# Reshaping a minibinder against RaiA

Our target was the ribosome-associated translation inhibitor RaiA from Bacteroidota.

Target sequence: MNVNVHSIHFDADVKLVSFIKEKLAKLDQFHDSILSGEVFLRLEHDGENRENKVVEIRLAVPGNDLFAKRQGKSFEEAAITTVEALRSQVARAKESPRKVS

Starting binder: MKVYVSDEEVKELLKEEKVKKLVNEALEELKEKAKEKGITLDAALISGFNGKEIYVYAFKPKKPGYPYLFQATIKKEGNDWILSEVEVHPSQ

A model of the two together, with the target as the first chain:
Amino acid sequence: MNVNVHSIHFDADVKLVSFIKEKLAKLDQFHDSILSGEVFLRLEHDGENRENKVVEIRLAVPGNDLFAKRQGKSFEEAAITTVEALRSQVARAKESPRKVS
Amino acid sequence: MKVYVSDEEVKELLKEEKVKKLVNEALEELKEKAKEKGITLDAALISGFNGKEIYVYAFKPKKPGYPYLFQATIKKEGNDWILSEVEVHPSQ
Repeated sequence: MNVNVHSIHFDADVKLVSFIKEKLAKLDQFHDSILSGEVFLRLEHDGENRENKVVEIRLAVPGNDLFAKRQGKSFEEAAITTVEALRSQVARAKESPRKVS
Repeated sequence: MKVYVSDEEVKELLKEEKVKKLVNEALEELKEKAKEKGITLDAALISGFNGKEIYVYAFKPKKPGYPYLFQATIKKEGNDWILSEVEVHPSQ
């Protein structure tokens, strides 16, 4: 799976980028239908909100695209929760792909 | 180009014609910047923040990673919306 990591108006640490790519690579091991991922990292400035790290991820899967967006106190925390949300979406898609057929 | 919207707040904002117009302008500017680098953009993700900012991320979803961030920002100033940034820069 190809993964692009985009940091918006800041330079993401190499360790953070690698952490995110590793989390998505593990998801790919369980779900061999994932074609690519786009990761968007940004800081949101809303006064004194310290939970201002946002991770948005789009996964390309055959016939569908999956999206999750989570916010946290760190990019690592937000990335973990975003990937878990995507893992749940991929698992549900596989469990009931052919309800009618 | 396929356009995705990541949250309900942004879906509500996109009902306004002036917001839709600015998003389309942002997409056209991003397409022009991508063309300068030999890239055809196939998809866009529209995201939002606090009802005052709209982010437009444009990308090519199905093939090798692109080392560029294609991003535009639309900001609310009073009762008006403004296309404040259209950027292309290296990414990881």

Every structure here was computed and every binding outcome inferred from those predictions; nothing was measured.

## The binder's second strand and surrounding loops

We began in a binder loop with N50K, and against the starting sequence, our working design, the predicted outcome was a wash. Asn50 had only grazed the target's Asp46, and the lysine merely brushed the target's Asn49. Neither side chain seemed to have much to hold in this pose, and Asn50 stayed.

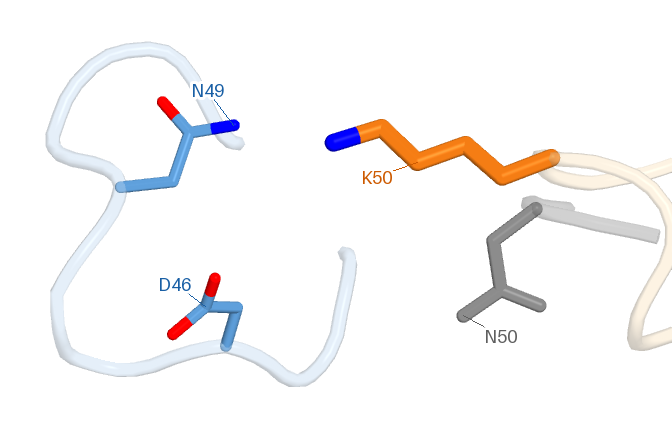
N50K near target Asp46 and Asn49, with the old side chain gray, the new one orange and target residues blue. Each close-up shows one of several predicted models, with close polar atoms joined by dashes; only those that persist from model to model count as bonds in the text.

The mutant carrying S47K, F49R and F59Q was predicted to engage the target far less strongly than the working design. The binder's Ser47 had hydrogen-bonded to target Arg42, Glu56 and Lys69. Its Phe49 had rested on target Glu44 and Asp46, and its Phe59 on target Glu38, Phe40 and Arg58. No reliable pose emerged, so we could only suspect the lost rings, or a lysine crowded between positive charges.

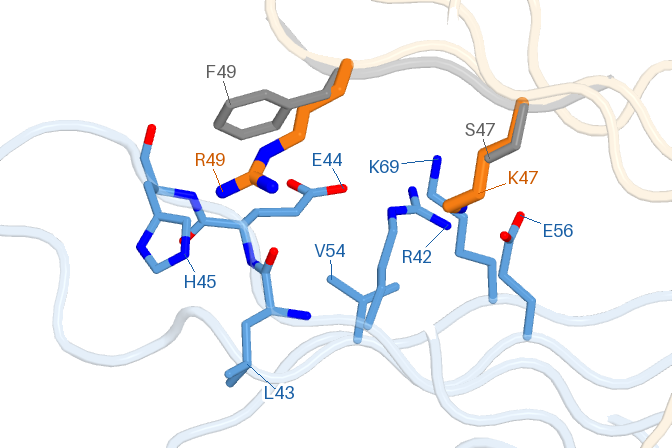
S47K and F49R laid onto the earlier pose, with target Arg42, Glu44, Glu56 and Lys69.

Had S47N, K60D and Q92L gone ahead, the working design would have been much the better predicted binder. This mutant could not be placed with confidence either. Besides Ser47, it replaced the binder's Lys60, which had skimmed target Glu38, and its terminal Gln92, which had paired backbones with target Val5. Both rejected triples altered Ser47, hinting that its site suited a small hydroxyl, though neither isolated it.

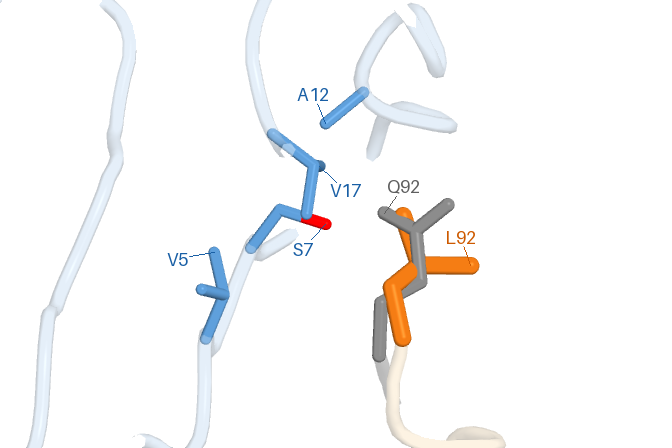
Q92L with target Val5, Ser7, Ala12 and Val17.

## The target's N-terminal edge

For Y66L, the computed outcome against the working design was a draw. This binder loop tyrosine had only just reached the target's Asn4, and leucine found no lasting partner. The ring apparently contributed little, and we kept the starting sequence.

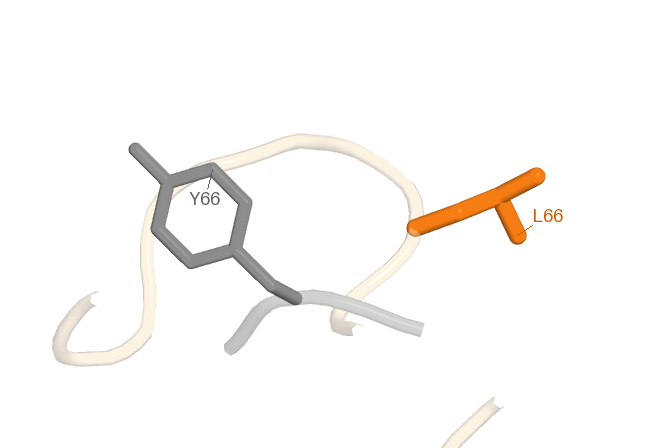
Y66L, with the old binder laid onto the new pose and no target residue close enough to draw.

The E87T mutant was expected to hold the target about as strongly as the working design. Glu87, on the binder's fifth strand, had hydrogen-bonded to the target's His9, which the shorter threonine hardly reached. That bond looked dispensable in this setting, but the replacement was not carried forward.

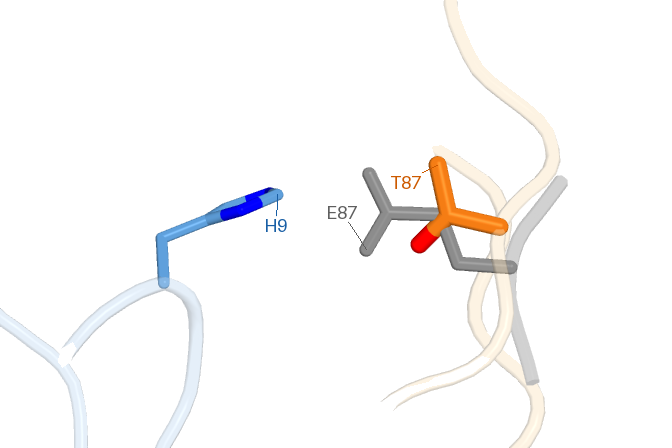
E87T beside target His9.

## Across the target's sheet and its Asp46 loop

With L45Y, F49Y and P67G, the working design was outperformed by a wide predicted margin. On the binder's second strand, Leu45 had leaned on target Phe40, Glu56 and Phe67; tyrosine kept the latter two and hydrogen-bonded to Glu56. The binder's Tyr49 still lay against target Glu44 and Asp46, but also reached Val54 and hydrogen-bonded to Asp46. Binder position 67 made no stable contact either way.

Why might tyrosine suit this surface? It offers a ring for packing and a hydroxyl that can donate to a carboxylate. But the pose also shifted, and binder Tyr55 gained a hydrogen bond to target Glu44, so no single replacement earned the credit. All three entered the working design.

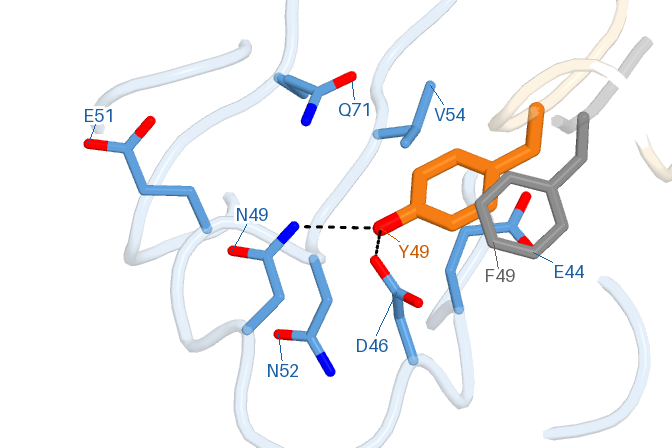
F49Y with target residues including Glu44, Asp46 and Val54.

Next came F59I, E85P and Q92N, and the predicted result was a large loss against the new working design. Binder Phe59 had covered target Arg58 and Phe67, whereas isoleucine met target Phe40. Binder Pro85 gave up a faint touch on target His9, and binder Asn92 lacked the glutamine's hydrogen bonds to target Val5 and Ser7. Proline may also have disturbed the fifth strand, since it has no backbone amide hydrogen to donate.

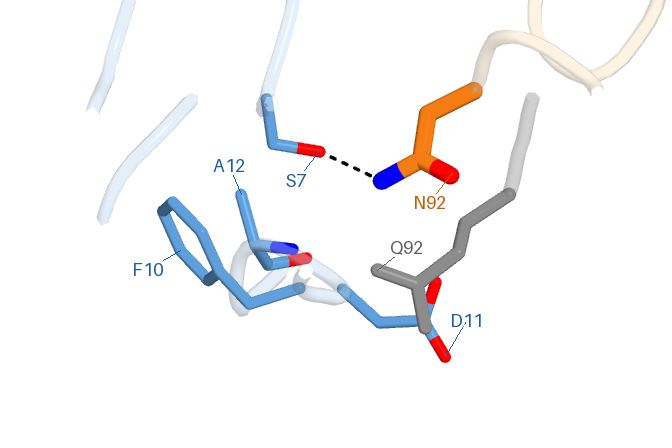
Q92N near target Ser7, Phe10, Asp11 and Ala12, with the old binder laid onto the new pose.

The K2N, G48Q and K63L mutant was modelled as binding less strongly than the working design. Binder position 2 had no regular partner before or after, and position 48 kept its backbone hydrogen bond to target Lys69. What disappeared was the bond from binder Lys63's backbone to target Arg58. Perhaps that loop had moved, or glutamine fitted poorly where flexible glycine had been.

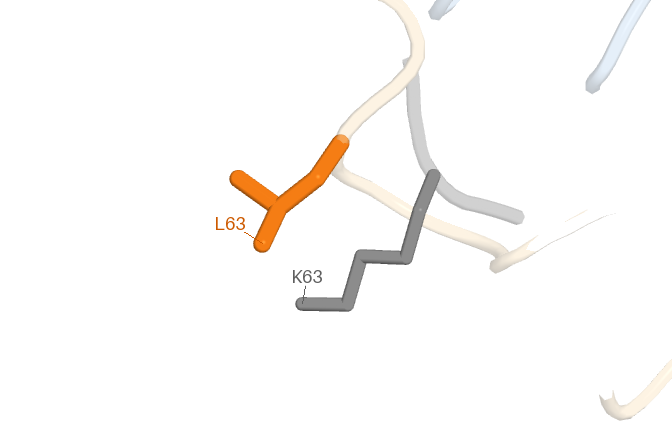
K63L, with the old binder laid onto the new pose and no target residue within drawing distance.

Then N50K returned, and this time it left the working design the better predicted binder. By now binder Asn50 was hydrogen-bonding to target Asp46. Lysine lay against that aspartate and formed a salt bridge, which sounds attractive, but a long, flexible side chain may have paid more to settle there. The same replacement had been harmless when there was no bond to lose.

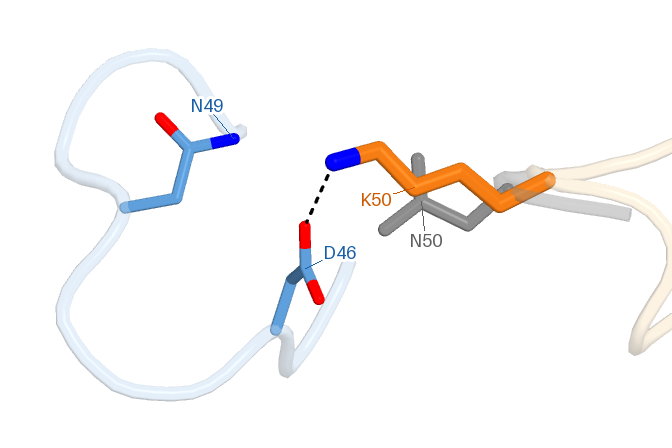
N50K with target Asp46 and Asn49.

For K2H, S6N and F59E, the computed outcome was a heavy loss relative to the working design, with no trustworthy pose. The binder's Lys2 and Ser6 had offered little contact, so suspicion fell on its Phe59, where a carboxylate replaced the ring lying over target Arg58 and Phe67. With three replacements together, that remained an inference.

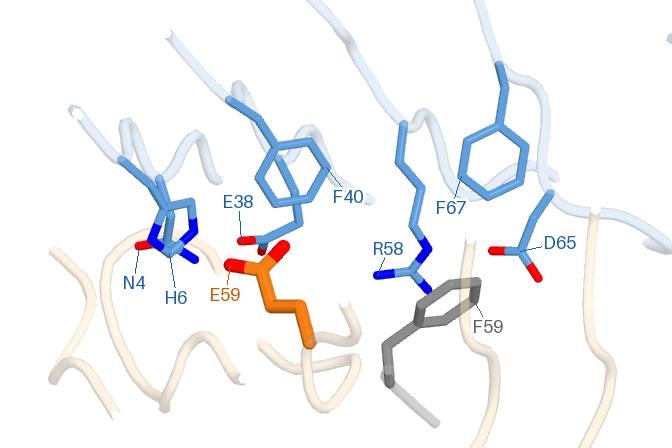
F59E laid onto the earlier pose, with target Glu38, Phe40, Arg58 and Phe67.

## Around the target's Ile8, His9 and Arg42

With K2I, E85D and E87F, the binder was predicted to grip less tightly than the working design. Its Ile2 and Asp85 made no persistent contact. Its Phe87 still pressed against target His9 but could not make the glutamate's hydrogen bond, and its Leu69 slipped off target Ile8. Since threonine had earlier shed that bond harmlessly, the bond alone was an uncertain explanation.

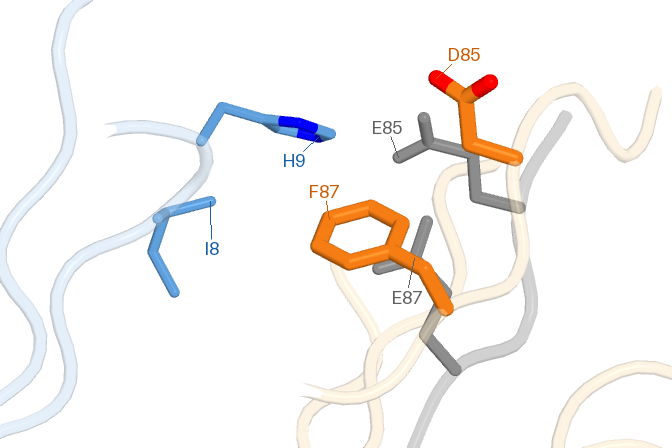
E87F and E85D with target Ile8 and His9.

Making D7E, Y66R and Q71L gave a mutant expected to outperform the working design, and all three were carried forward. Binder Glu7 preserved the salt bridge to target Lys69, while position 66 still had no stable partner. On the binder's fourth strand, Leu71 traded the glutamine's hydrogen bond to target Arg42 for a hydrophobic contact with target Ile8, which binder Leu69 released. That pairing may have helped, as may a new hydrogen bond from binder Lys2 to target Asn64.

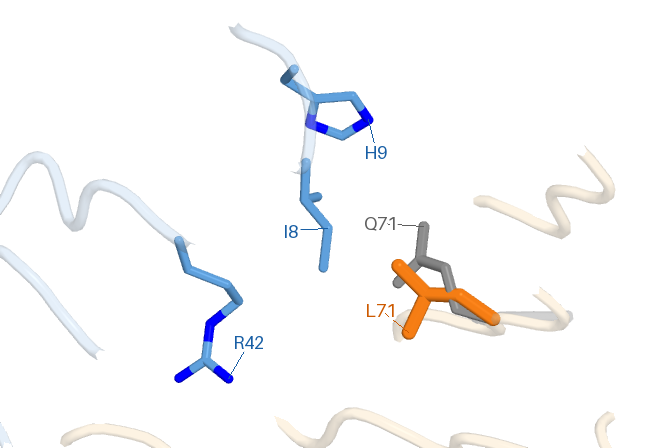
Q71L with target Ile8, His9 and Arg42.

The predicted outcome for Y55D, set against this working design, was a steep loss. Tyr55, on the binder's third strand, had lain along target Arg42 and hydrogen-bonded to target Glu44. The mutant had no dependable pose, and here a single replacement was responsible. Aspartate might seem a good partner for arginine, but it removed the ring and probably brought a negative charge close to Glu44.

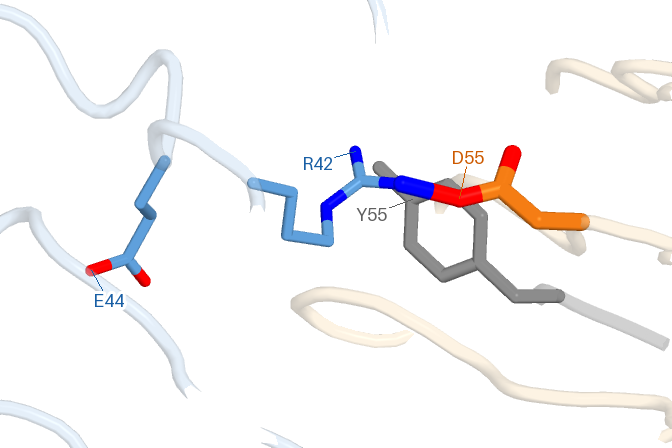
Y55D with target Arg42 and Glu44.

## The binder's third strand and the loop beyond

The S47K, Y57K and K62V mutant engaged the target far more weakly than the working design in the prediction. Binder Ser47 had hydrogen-bonded to target Glu56 and Lys69, and binder Tyr57 had covered target Phe40 while bonding to Arg42 and Glu56. Binder Lys62 had stretched over target Leu35 and Ala60, bonded to the Val61 backbone and formed a salt bridge with Asp65. Without a convincing pose, we could not divide the blame among three well-connected residues.

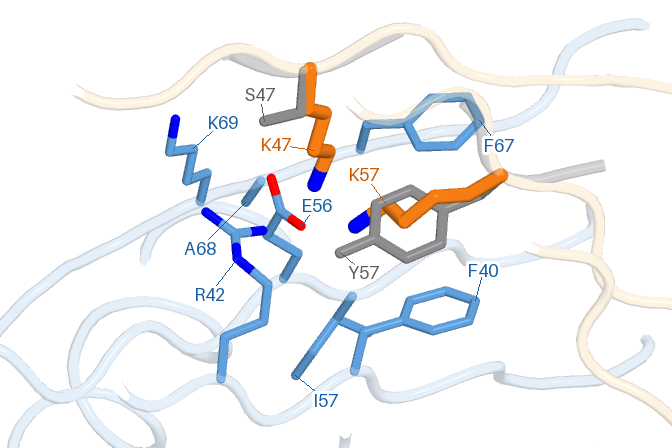
Y57K and S47K laid onto the earlier pose, with target Phe40, Arg42, Glu56 and Lys69.

Had we adopted K62L, L69F and E87A, the working design would have been the better predicted binder by far. Binder Phe69 kept the leucine's contacts with target His6 and Phe40 and added Ile8. However, binder Ala87 let go of target His9, and binder Leu62 retained none of the lysine's contacts. Position 62 was a plausible culprit, since leucine cannot supply a charged tip, although it was never changed alone.

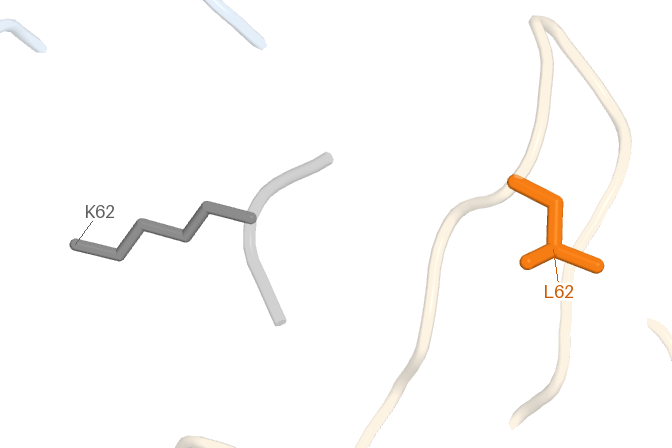
K62L, with the old binder laid onto the new pose and no target residue near enough to show.

For G67D, the computed outcome against the working design was a gain, and we kept it. The binder's loop glycine had scarcely met target Asn4, whereas aspartate hydrogen-bonded to both Asn2 and Asn4 on the target. A short carboxylate is a good acceptor for such amides, which probably explained the benefit. The binder's Gly48 backbone also recovered a hydrogen bond to target Arg42.

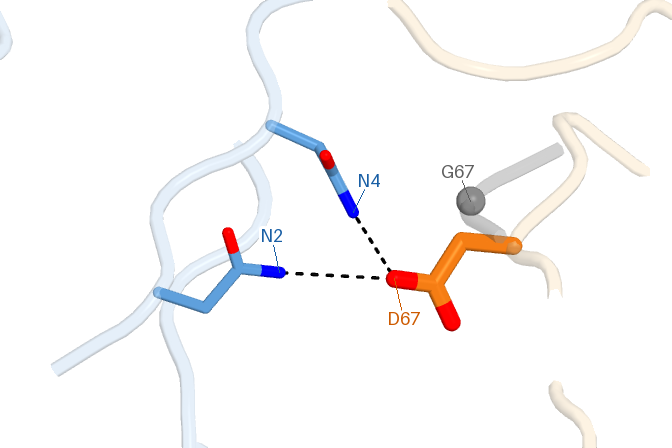
G67D with target Asn2 and Asn4.

## The whole interface

That mutant was the best overall, carrying D7E, L45Y, F49Y, Y66R, P67D (by way of glycine) and Q71L. Its interface was confidently modelled, and it was predicted to bind far better than the start.

Final binder: MKVYVSEEEVKELLKEEKVKKLVNEALEELKEKAKEKGITLDAAYISGYNGKEIYVYAFKPKKPGRDYLFLATIKKEGNDWILSEVEVHPSQ

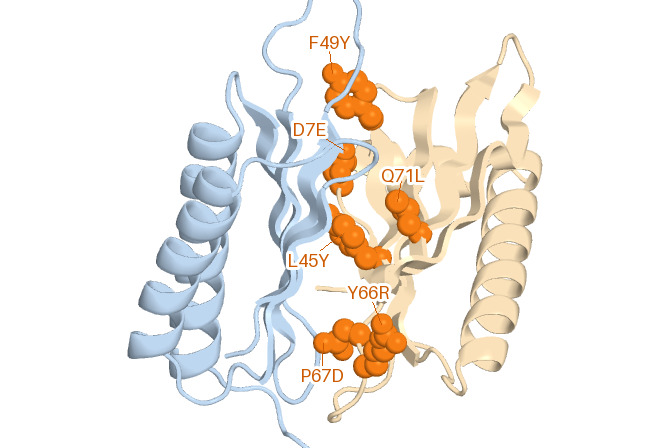
The final complex, with the target pale blue, the binder pale orange and side chains that differ from the start as orange spheres.

So what did this target want? The predictions favored aromatic rings across its sheet, with hydroxyls where they met acids: binder Tyr45 and Tyr57 at target Glu56, Tyr49 at target Asp46, and Tyr55 at target Glu44, with binder Phe59 over target Phe40, Arg58 and Phe67. Among those rings, they favored a small Ser47, Gly48 and a neutral Asn50 in the binder.

Around the edges, the preferred binder had Lys62 for target Asp65, Asp67 for target Asn2 and Asn4, Leu71 for target Ile8, and an acid at position 7 for target Lys69. Single replacements supported the choices at binder positions 50, 55 and 67; the rest leaned on contacts and grouped changes.

The predictions argued against aspartate at binder position 55, and against lysine at 50 once the asparagine had a partner. More tentatively, they disfavored enlarging the binder's Ser47, stripping the rings from its Tyr57 or Phe59, or making its Lys62 hydrophobic.